The target was the S4 RNA-binding domain of tyrosine--tRNA ligase from Listeria welshimeri serovar 6b.

Target sequence (residues cited without a prefix): VNLVDWLVSLGIEPSKRQAREDVTNGAIYINGERQQNVEKVIDASDRIENKFTIVRRGKKKYFLVSY

Starting antibody Fv (heavy chain H: and light chain L:, each numbered sequentially): VH: QVQLVQSGAEVKKPGSSVKVSCKASGGSAIIGVDHWVRQAPGQGLEYLGYIIADFGVINYNEKFKGRVTITADKSTSTAYMELSSLRSEDTAVYYCARLVLSRGGVYRLYWGQGTMVTVSS VL: DVVMTQSPLSLPVTLGQPASISCRSSQSLVSKKGVSALYWFQQRPGQSPRRLIYKGSNRDSGVPDRFSGSGSGTDFTLKISRVEAEDVGVYYCMQAYGSPNTFGQGTKLEIK

In silico complex, binder last:
Amino acid sequence: VNLVDWLVSLGIEPSKRQAREDVTNGAIYINGERQQNVEKVIDASDRIENKFTIVRRGKKKYFLVSY
Amino acid sequence: QVQLVQSGAEVKKPGSSVKVSCKASGGSAIIGVDHWVRQAPGQGLEYLGYIIADFGVINYNEKFKGRVTITADKSTSTAYMELSSLRSEDTAVYYCARLVLSRGGVYRLYWGQGTMVTVSS
Amino acid sequence: DVVMTQSPLSLPVTLGQPASISCRSSQSLVSKKGVSALYWFQQRPGQSPRRLIYKGSNRDSGVPDRFSGSGSGTDFTLKISRVEAEDVGVYYCMQAYGSPNTFGQGTKLEIK
Repeated sequence: VNLVDWLVSLGIEPSKRQAREDVTNGAIYINGERQQNVEKVIDASDRIENKFTIVRRGKKKYFLVSY
Repeated sequence: QVQLVQSGAEVKKPGSSVKVSCKASGGSAIIGVDHWVRQAPGQGLEYLGYIIADFGVINYNEKFKGRVTITADKSTSTAYMELSSLRSEDTAVYYCARLVLSRGGVYRLYWGQGTMVTVSS
Repeated sequence: DVVMTQSPLSLPVTLGQPASISCRSSQSLVSKKGVSALYWFQQRPGQSPRRLIYKGSNRDSGVPDRFSGSGSGTDFTLKISRVEAEDVGVYYCMQAYGSPNTFGQGTKLEIK
């Protein structure tokens, strides 16, 4: 799943436009690591112990994605 | 660097309960996953469950569901594991382990020193 | 539960020689991209466990490069290129693909 589509589908971002902007501007962190590649594909490598992904948007908004 | 310090050894009678604490100190961690594992004398490792206190998420190994309770107190950076209806086969060293996510994307797993729980009549 | 089977269970090794530990799972632990929910731990005598390898092949911080993990699907291997005295202990694989996490039986590494 593409990172931008994934963020929108989870409700973390309100739109693809906002998601692309936030990724490009470095506001999105996957498991604590900044992600600025709008072409990134989310897969099992982005999971903590195959169970979670932790997303941060900006400075303080944290989201837990469970699988 | 994070340090995990567990509560001291306990001797318990069958049918009672034990609550083991695991206090984290040092370092700066934004999100952590607190795992609990046990090891009977001379035996291998057995997974009990985990808590992600910041999200209120708890998961138990089904084998222990109903007897194990995992909690955390964020204000004191302490996780707890309580095991009830103790039996002699629950005699083991109980470990906490904390997976720490930091802003730099570093995943570190820290272990407590272990807590010996002996269940005997 | 996913069953993890280690071999050998006892591994005497001459100091300075290589060592290899096998771990097999009862079901696949790997995604399409080859990322494995497989972990290796070391427990030295009298100590807490220590993670060596995460996600099949990634060495944890502070782990000497003589340790390497490989494998995919159901078959995984931990290798020590040159065994040192400090490597004595019990080694466990663990899967995190299925619930609950489960460990292999352990492999006791000893110096001959």

All structures and binding effects were predicted from computer models, not measured.

Round 1 changed H:phenylalanine 55 to methionine and H:glycine 105 to leucine, a pair predicted to be damaging. In CDR-H2, H:Phe55 had rested against the target's strand residues Tyr62, Phe63 and Leu64, while H:Gly105 in CDR-H3 shared a backbone hydrogen bond with Gly32. The variant could not be placed reliably on the target, so its contacts offered no explanation. The starting design remained the template, the best design so far and the basis for further edits.

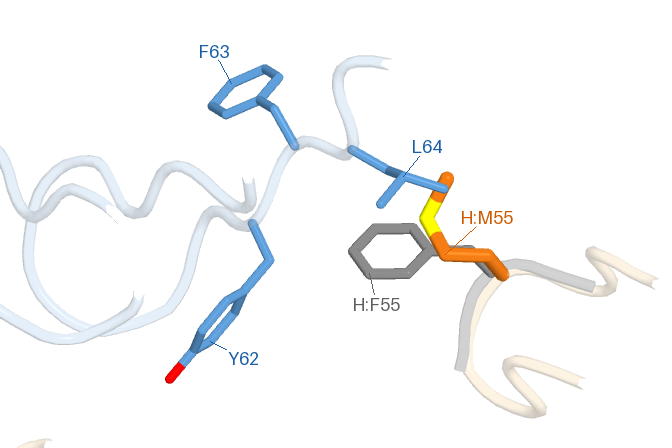
H:phenylalanine 55 to methionine, overlaid on the template's pose, with the old side chain gray, the new one orange and target residues Tyr62, Phe63 and Leu64 blue. Only one of the repeated predictions is pictured each time, with dashes for its possible hydrogen bonds; the text follows the consensus of the predictions, so the two can differ.

Round 2 changed L:valine 30 to leucine and was predicted to be tolerated. Neither side chain kept up contact with the target from this CDR-L1 position, so the extra carbon probably had nothing to engage. The template was unchanged.

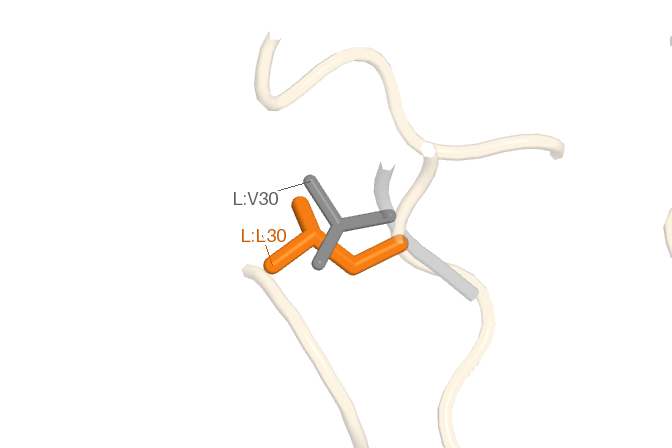
L:valine 30 to leucine, with no target residue near enough to show.

In round 3, H:arginine 103 to tyrosine and L:glycine 98 to glutamate were together predicted to be neutral. The CDR-H3 arginine had no lasting target contact, and the tyrosine only grazed Gly32 and Arg56. In CDR-L3, the glutamate gave up the glycine's faint contact with Lys51. Both positions seemed peripheral, and neither edit was kept.

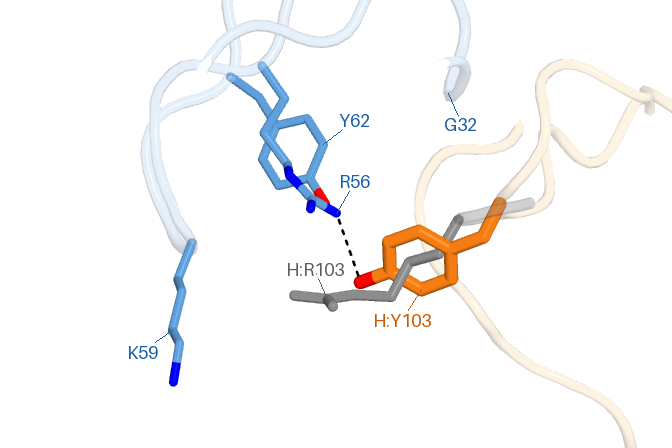
H:arginine 103 to tyrosine, with target residues Gly32, Arg56, Lys59 and Tyr62.

Round 4 combined H:tyrosine 50 to phenylalanine with H:leucine 99 to glycine, and was predicted to be tolerated. Without its hydroxyl, the CDR-H2 ring still lay against Lys51 but no longer against Phe52. The glycine removed a marginal CDR-H3 contact with Ile48 and Glu49, while the backbone of L:Ala96 gained a hydrogen bond to Asn50. These small changes may have balanced out, and the template stood.

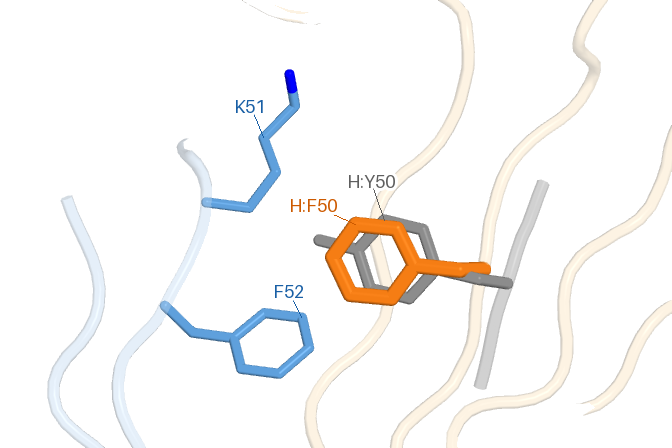
H:tyrosine 50 to phenylalanine, beside target residues Lys51 and Phe52.

For round 5, L:serine 31 to tyrosine, the prediction was again neutral. The small CDR-L1 serine had hardly reached Ala44, whereas the ring settled against it. Elsewhere, however, H:His35 lost its hydrogen bond to Glu49 and L:Lys33 came away from Asp43, possibly cancelling the gain. The edit was set aside.

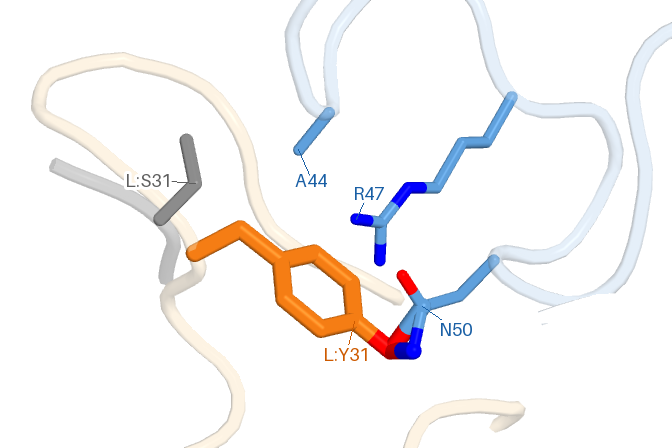
L:serine 31 to tyrosine, with target residues Ala44, Arg47 and Asn50.

Round 6 changed L:serine 31 to leucine, which was predicted to be advantageous. The leucine lay against both Ala44 and Asn50 in a target loop, and neighboring L:Lys32 gained a salt bridge with Asp43, along with packing and a hydrogen bond at Ser45. The losses seen with tyrosine recurred, and the backbone bond from L:Ala96 to Lys51 also disappeared. Since tyrosine had brought no benefit, the likely advantage was a branched shape that fitted this loop and let the adjacent lysine reach an opposite charge. This variant became the template.

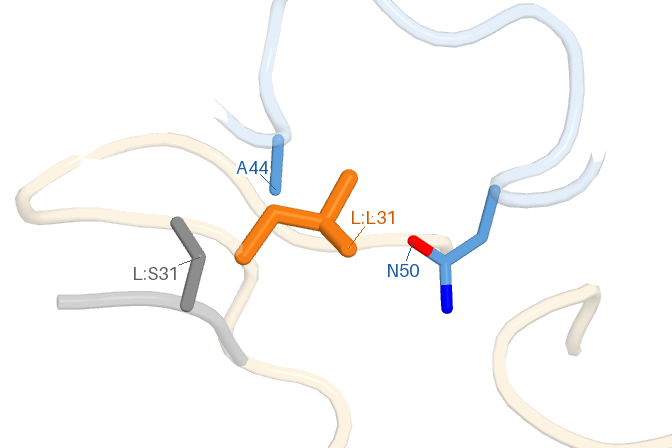
L:serine 31 to leucine, beside target residues Ala44 and Asn50.

Round 7 paired H:valine 33 to phenylalanine with H:tyrosine 107 to leucine, and the combination was predicted to be advantageous. In CDR-H1, valine had reached only Phe52, but the larger ring spanned Ile48, Phe52 and Ile54. In CDR-H3, the tyrosine's packing and hydrogen bond at Asn31 gave way to a leucine contact with Ile48. H:Val57 also picked up Phe52, while L:Lys32 lost its bond to Ser45. Fuller burial of the hydrophobic patch plausibly explained the gain, though neither edit was tested alone. Both were carried forward.

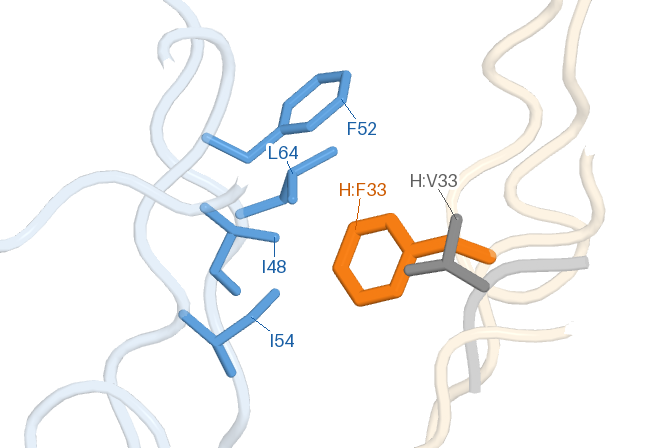
H:valine 33 to phenylalanine, with target residues Ile48, Phe52, Ile54 and Leu64.

In round 8, H:tyrosine 50 to threonine and H:valine 57 to histidine were jointly predicted to be advantageous. Within CDR-H2, the short threonine gave up the tyrosine's contacts with Lys51 and Phe52, and histidine covered Phe52 and Leu64 as valine had. Those contacts alone did not explain the improvement. The surrounding interface may have settled more snugly, since H:Phe55 now reached Ile54 and the L:Ala96 backbone bonded to Asn50, although H:Ile31 left Tyr62. Both edits entered the template.

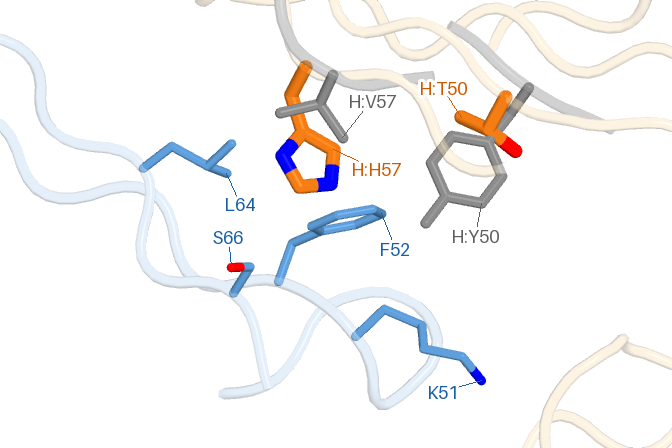
H:valine 57 to histidine and H:tyrosine 50 to threonine, with target residues Lys51, Phe52, Leu64 and Ser66.

Round 9 changed H:histidine 35 to asparagine and L:lysine 55 to histidine, with a damaging predicted effect. In this template, H:His35 of CDR-H1 again formed a hydrogen bond to Glu49, which asparagine merely brushed. L:Lys55 in CDR-L2 had bonded to the backbone of Ser45 and Arg47, but histidine made no stable contact. Both replacements probably lacked the reach to donate hydrogen bonds to this loop, and they were dropped.

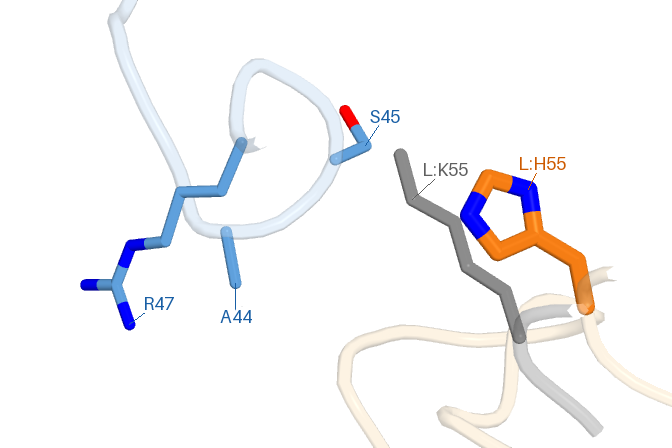
L:lysine 55 to histidine, with target residues Ala44, Ser45 and Arg47.

Round 10 brought H:leucine 101 to histidine and L:tyrosine 39 to histidine, and was predicted to be severely damaging. H:Leu101 in CDR-H3 had touched Asn31 and Ile54. Its replacement kept Asn31 and bonded to the Gly32 backbone, but left Ile54. In CDR-L1, L:His39 lost the tyrosine's slight contacts with Glu49 and Asn50. Despite some gains elsewhere, H:Phe55 also left Ile54, and L:Lys55 lost its bond to Arg47. New polar contacts apparently could not repay these losses, and the template was retained.

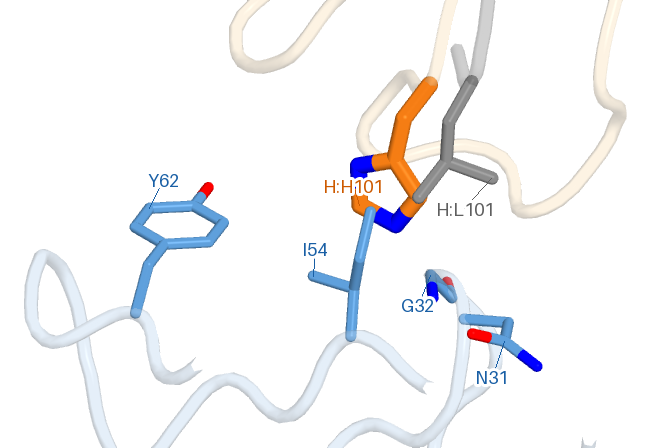
H:leucine 101 to histidine, with target residues Asn31, Gly32, Ile54 and Tyr62.

The edits of round 11, H:phenylalanine 55 to isoleucine and L:asparagine 101 to glutamine, were predicted to be strongly damaging. The ring had covered Ile54, Tyr62, Phe63 and Leu64, whereas isoleucine met Phe52 and Leu64. In CDR-L3, the longer glutamine lost the hydrogen bond to Lys51 and only skimmed Glu49. The antibody shifted on the target, with H:Ile52 and H:His57 both leaving Leu64. Either edit could have caused the movement, and neither was kept.

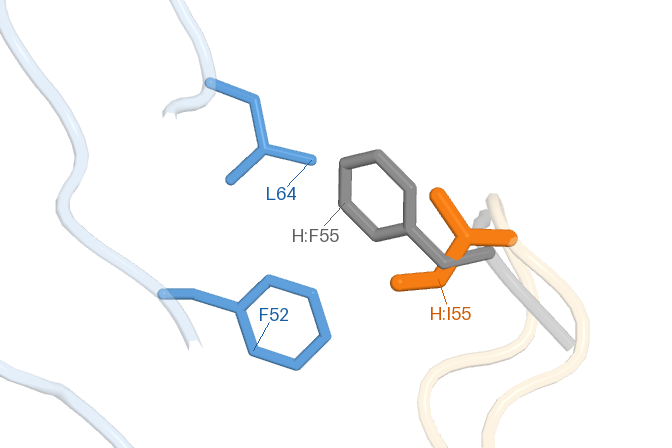
H:phenylalanine 55 to isoleucine near target residues Phe52 and Leu64, with the template overlaid on the new pose.

Round 12 changed only H:phenylalanine 55 to asparagine, an edit predicted to be severely damaging. The small polar amide made just a glancing contact with Leu64 and left the rest of the ring's footprint. H:His57 also lost Leu64, H:Leu99 lost Glu49 and H:Leu101 lost Asn31, and new contacts such as H:Asn59 with Lys51 did not compensate. This isolated edit suggested that the phenylalanine anchored the surrounding interface, and the template kept it.

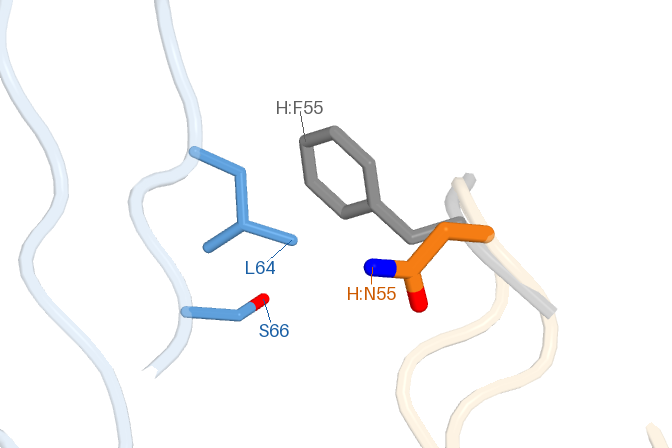
H:phenylalanine 55 to asparagine near target residues Leu64 and Ser66, with the template overlaid on the new pose.

In round 13, changing H:histidine 57 to isoleucine and H:leucine 107 to isoleucine was predicted to be damaging. H:Ile57 preserved the contacts with Phe52 and Leu64, but H:Ile107 only grazed Asn31 and Ile48, where leucine had sat against Ile48. H:Leu99 also left Glu49, and the L:Ala96 bond to Asn50 was lost. Isoleucine branches closer to the backbone than leucine and may have fitted less well, although the edit at H:57 could also have contributed. Both were discarded.

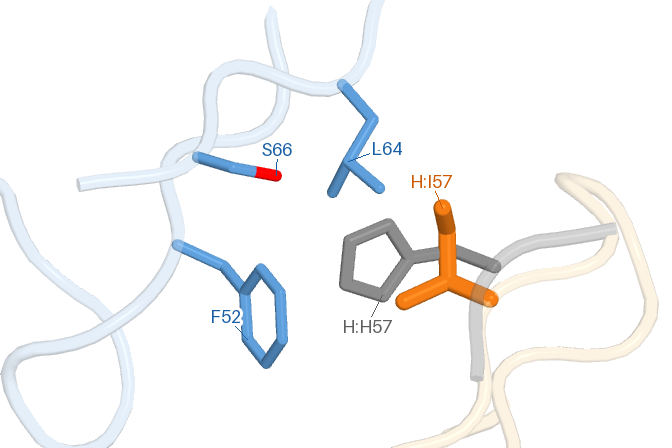
H:histidine 57 to isoleucine, with target residues Phe52, Leu64 and Ser66.

Round 14, H:phenylalanine 33 to proline, was predicted to be highly damaging. Proline retained Phe52 but reached neither Ile48 nor Ile54. Although some contacts formed elsewhere, H:Ile30 came off Tyr62 and H:Phe55 off Ile54. The compact residue probably left the hydrophobic patch underfilled, and its constrained backbone may have disturbed CDR-H1. The template stayed as it was.

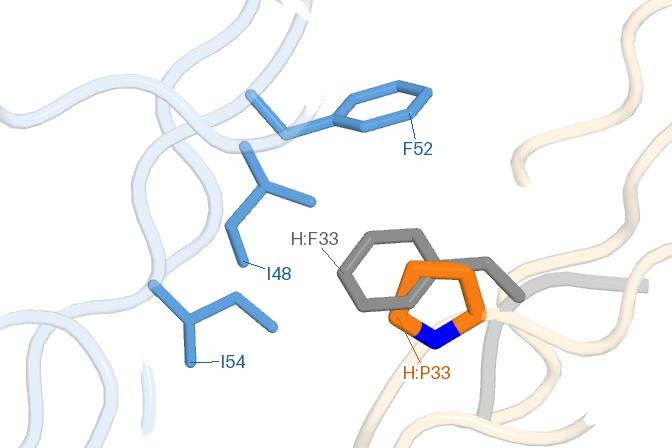
H:phenylalanine 33 to proline, with target residues Ile48, Phe52 and Ile54.

Round 15 joined H:leucine 101 to tyrosine with H:glycine 105 to asparagine, and the predicted effect was damaging. Tyrosine kept the leucine's contacts with Asn31 and Ile54 and added Gly32 and Tyr62. Asparagine pressed against Gly32 in a loop that glycine had only brushed, and both new residues bonded to the Gly32 backbone. These richer contacts did not account for the result. The loss of H:Phe55 packing at Ile54, or the cost of stripping water from polar groups, may have outweighed them. Neither edit was adopted.

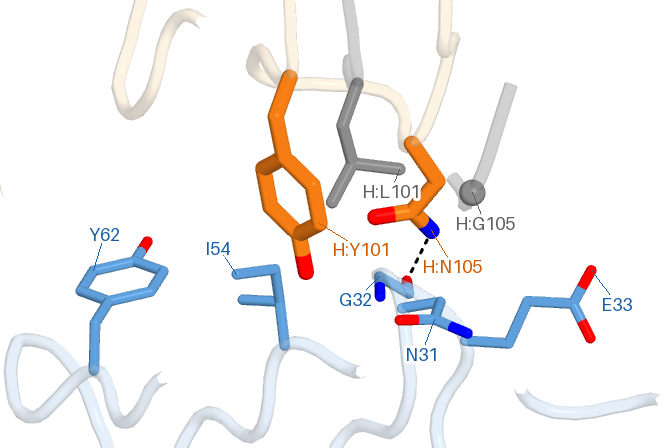
H:leucine 101 to tyrosine and H:glycine 105 to asparagine, with target residues Asn31, Gly32, Glu33, Ile54 and Tyr62.

In round 16, H:phenylalanine 55 to proline and L:tyrosine 97 to glycine were predicted to be severely damaging. H:Phe55 had covered Ile54 and Tyr62 through Leu64, while L:Tyr97 in CDR-L3 had scarcely met Asn50. No dependable model of the complex emerged, leaving the new contacts unknown. Given round 12, losing the phenylalanine was the likelier cause. The template was unchanged.

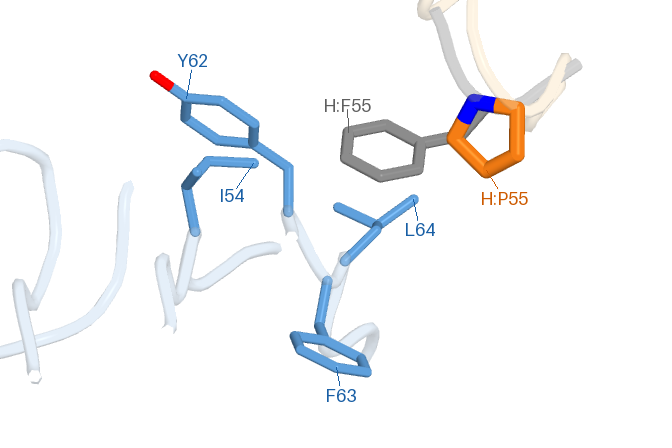
H:phenylalanine 55 to proline, overlaid on the template's pose, with target residues Ile54, Tyr62, Phe63 and Leu64.

The best design overall was the template from round 8, carrying H:Phe33, H:Thr50, H:His57, H:Leu107 and L:Leu31. Its interface was modelled with confidence, and it was predicted to be far better than the starting design.

Final sequence: VH: QVQLVQSGAEVKKPGSSVKVSCKASGGSAIIGFDHWVRQAPGQGLEYLGTIIADFGHINYNEKFKGRVTITADKSTSTAYMELSSLRSEDTAVYYCARLVLSRGGVLRLYWGQGTMVTVSS VL: DVVMTQSPLSLPVTLGQPASISCRSSQSLVLKKGVSALYWFQQRPGQSPRRLIYKGSNRDSGVPDRFSGSGSGTDFTLKISRVEAEDVGVYYCMQAYGSPNTFGQGTKLEIK

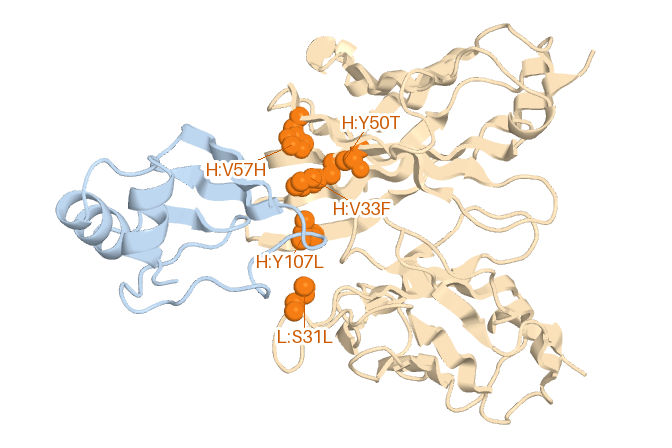
The whole final complex, with the target pale blue, the antibody pale orange and the side chains that differ from the start as orange spheres.

Above all, the predictions favored a binder that covered the target's hydrophobic surface at Ile48, Phe52, Ile54 and Tyr62 through Leu64. Large aromatic side chains at H:33 and H:55 had the clearest support, since a lone edit removing either phenylalanine was predicted to be very damaging. Leucines at H:101 and H:107, and a small threonine at H:50 alongside histidine at H:57, were also favored, though only on the evidence of paired edits.

Along the target loop from Asp43 to Lys51, the predictions favored leucine at L:31 amid polar partners of suitable length: L:Lys32 for Asp43, L:Lys55 for the Ser45 and Arg47 backbone, H:His35 for Glu49 and L:Asn101 for Lys51. They argued against shrinking the aromatic anchors, altering the reach of these polar side chains, or adding hydrogen bonds at Gly32 at the expense of packing around Ile54.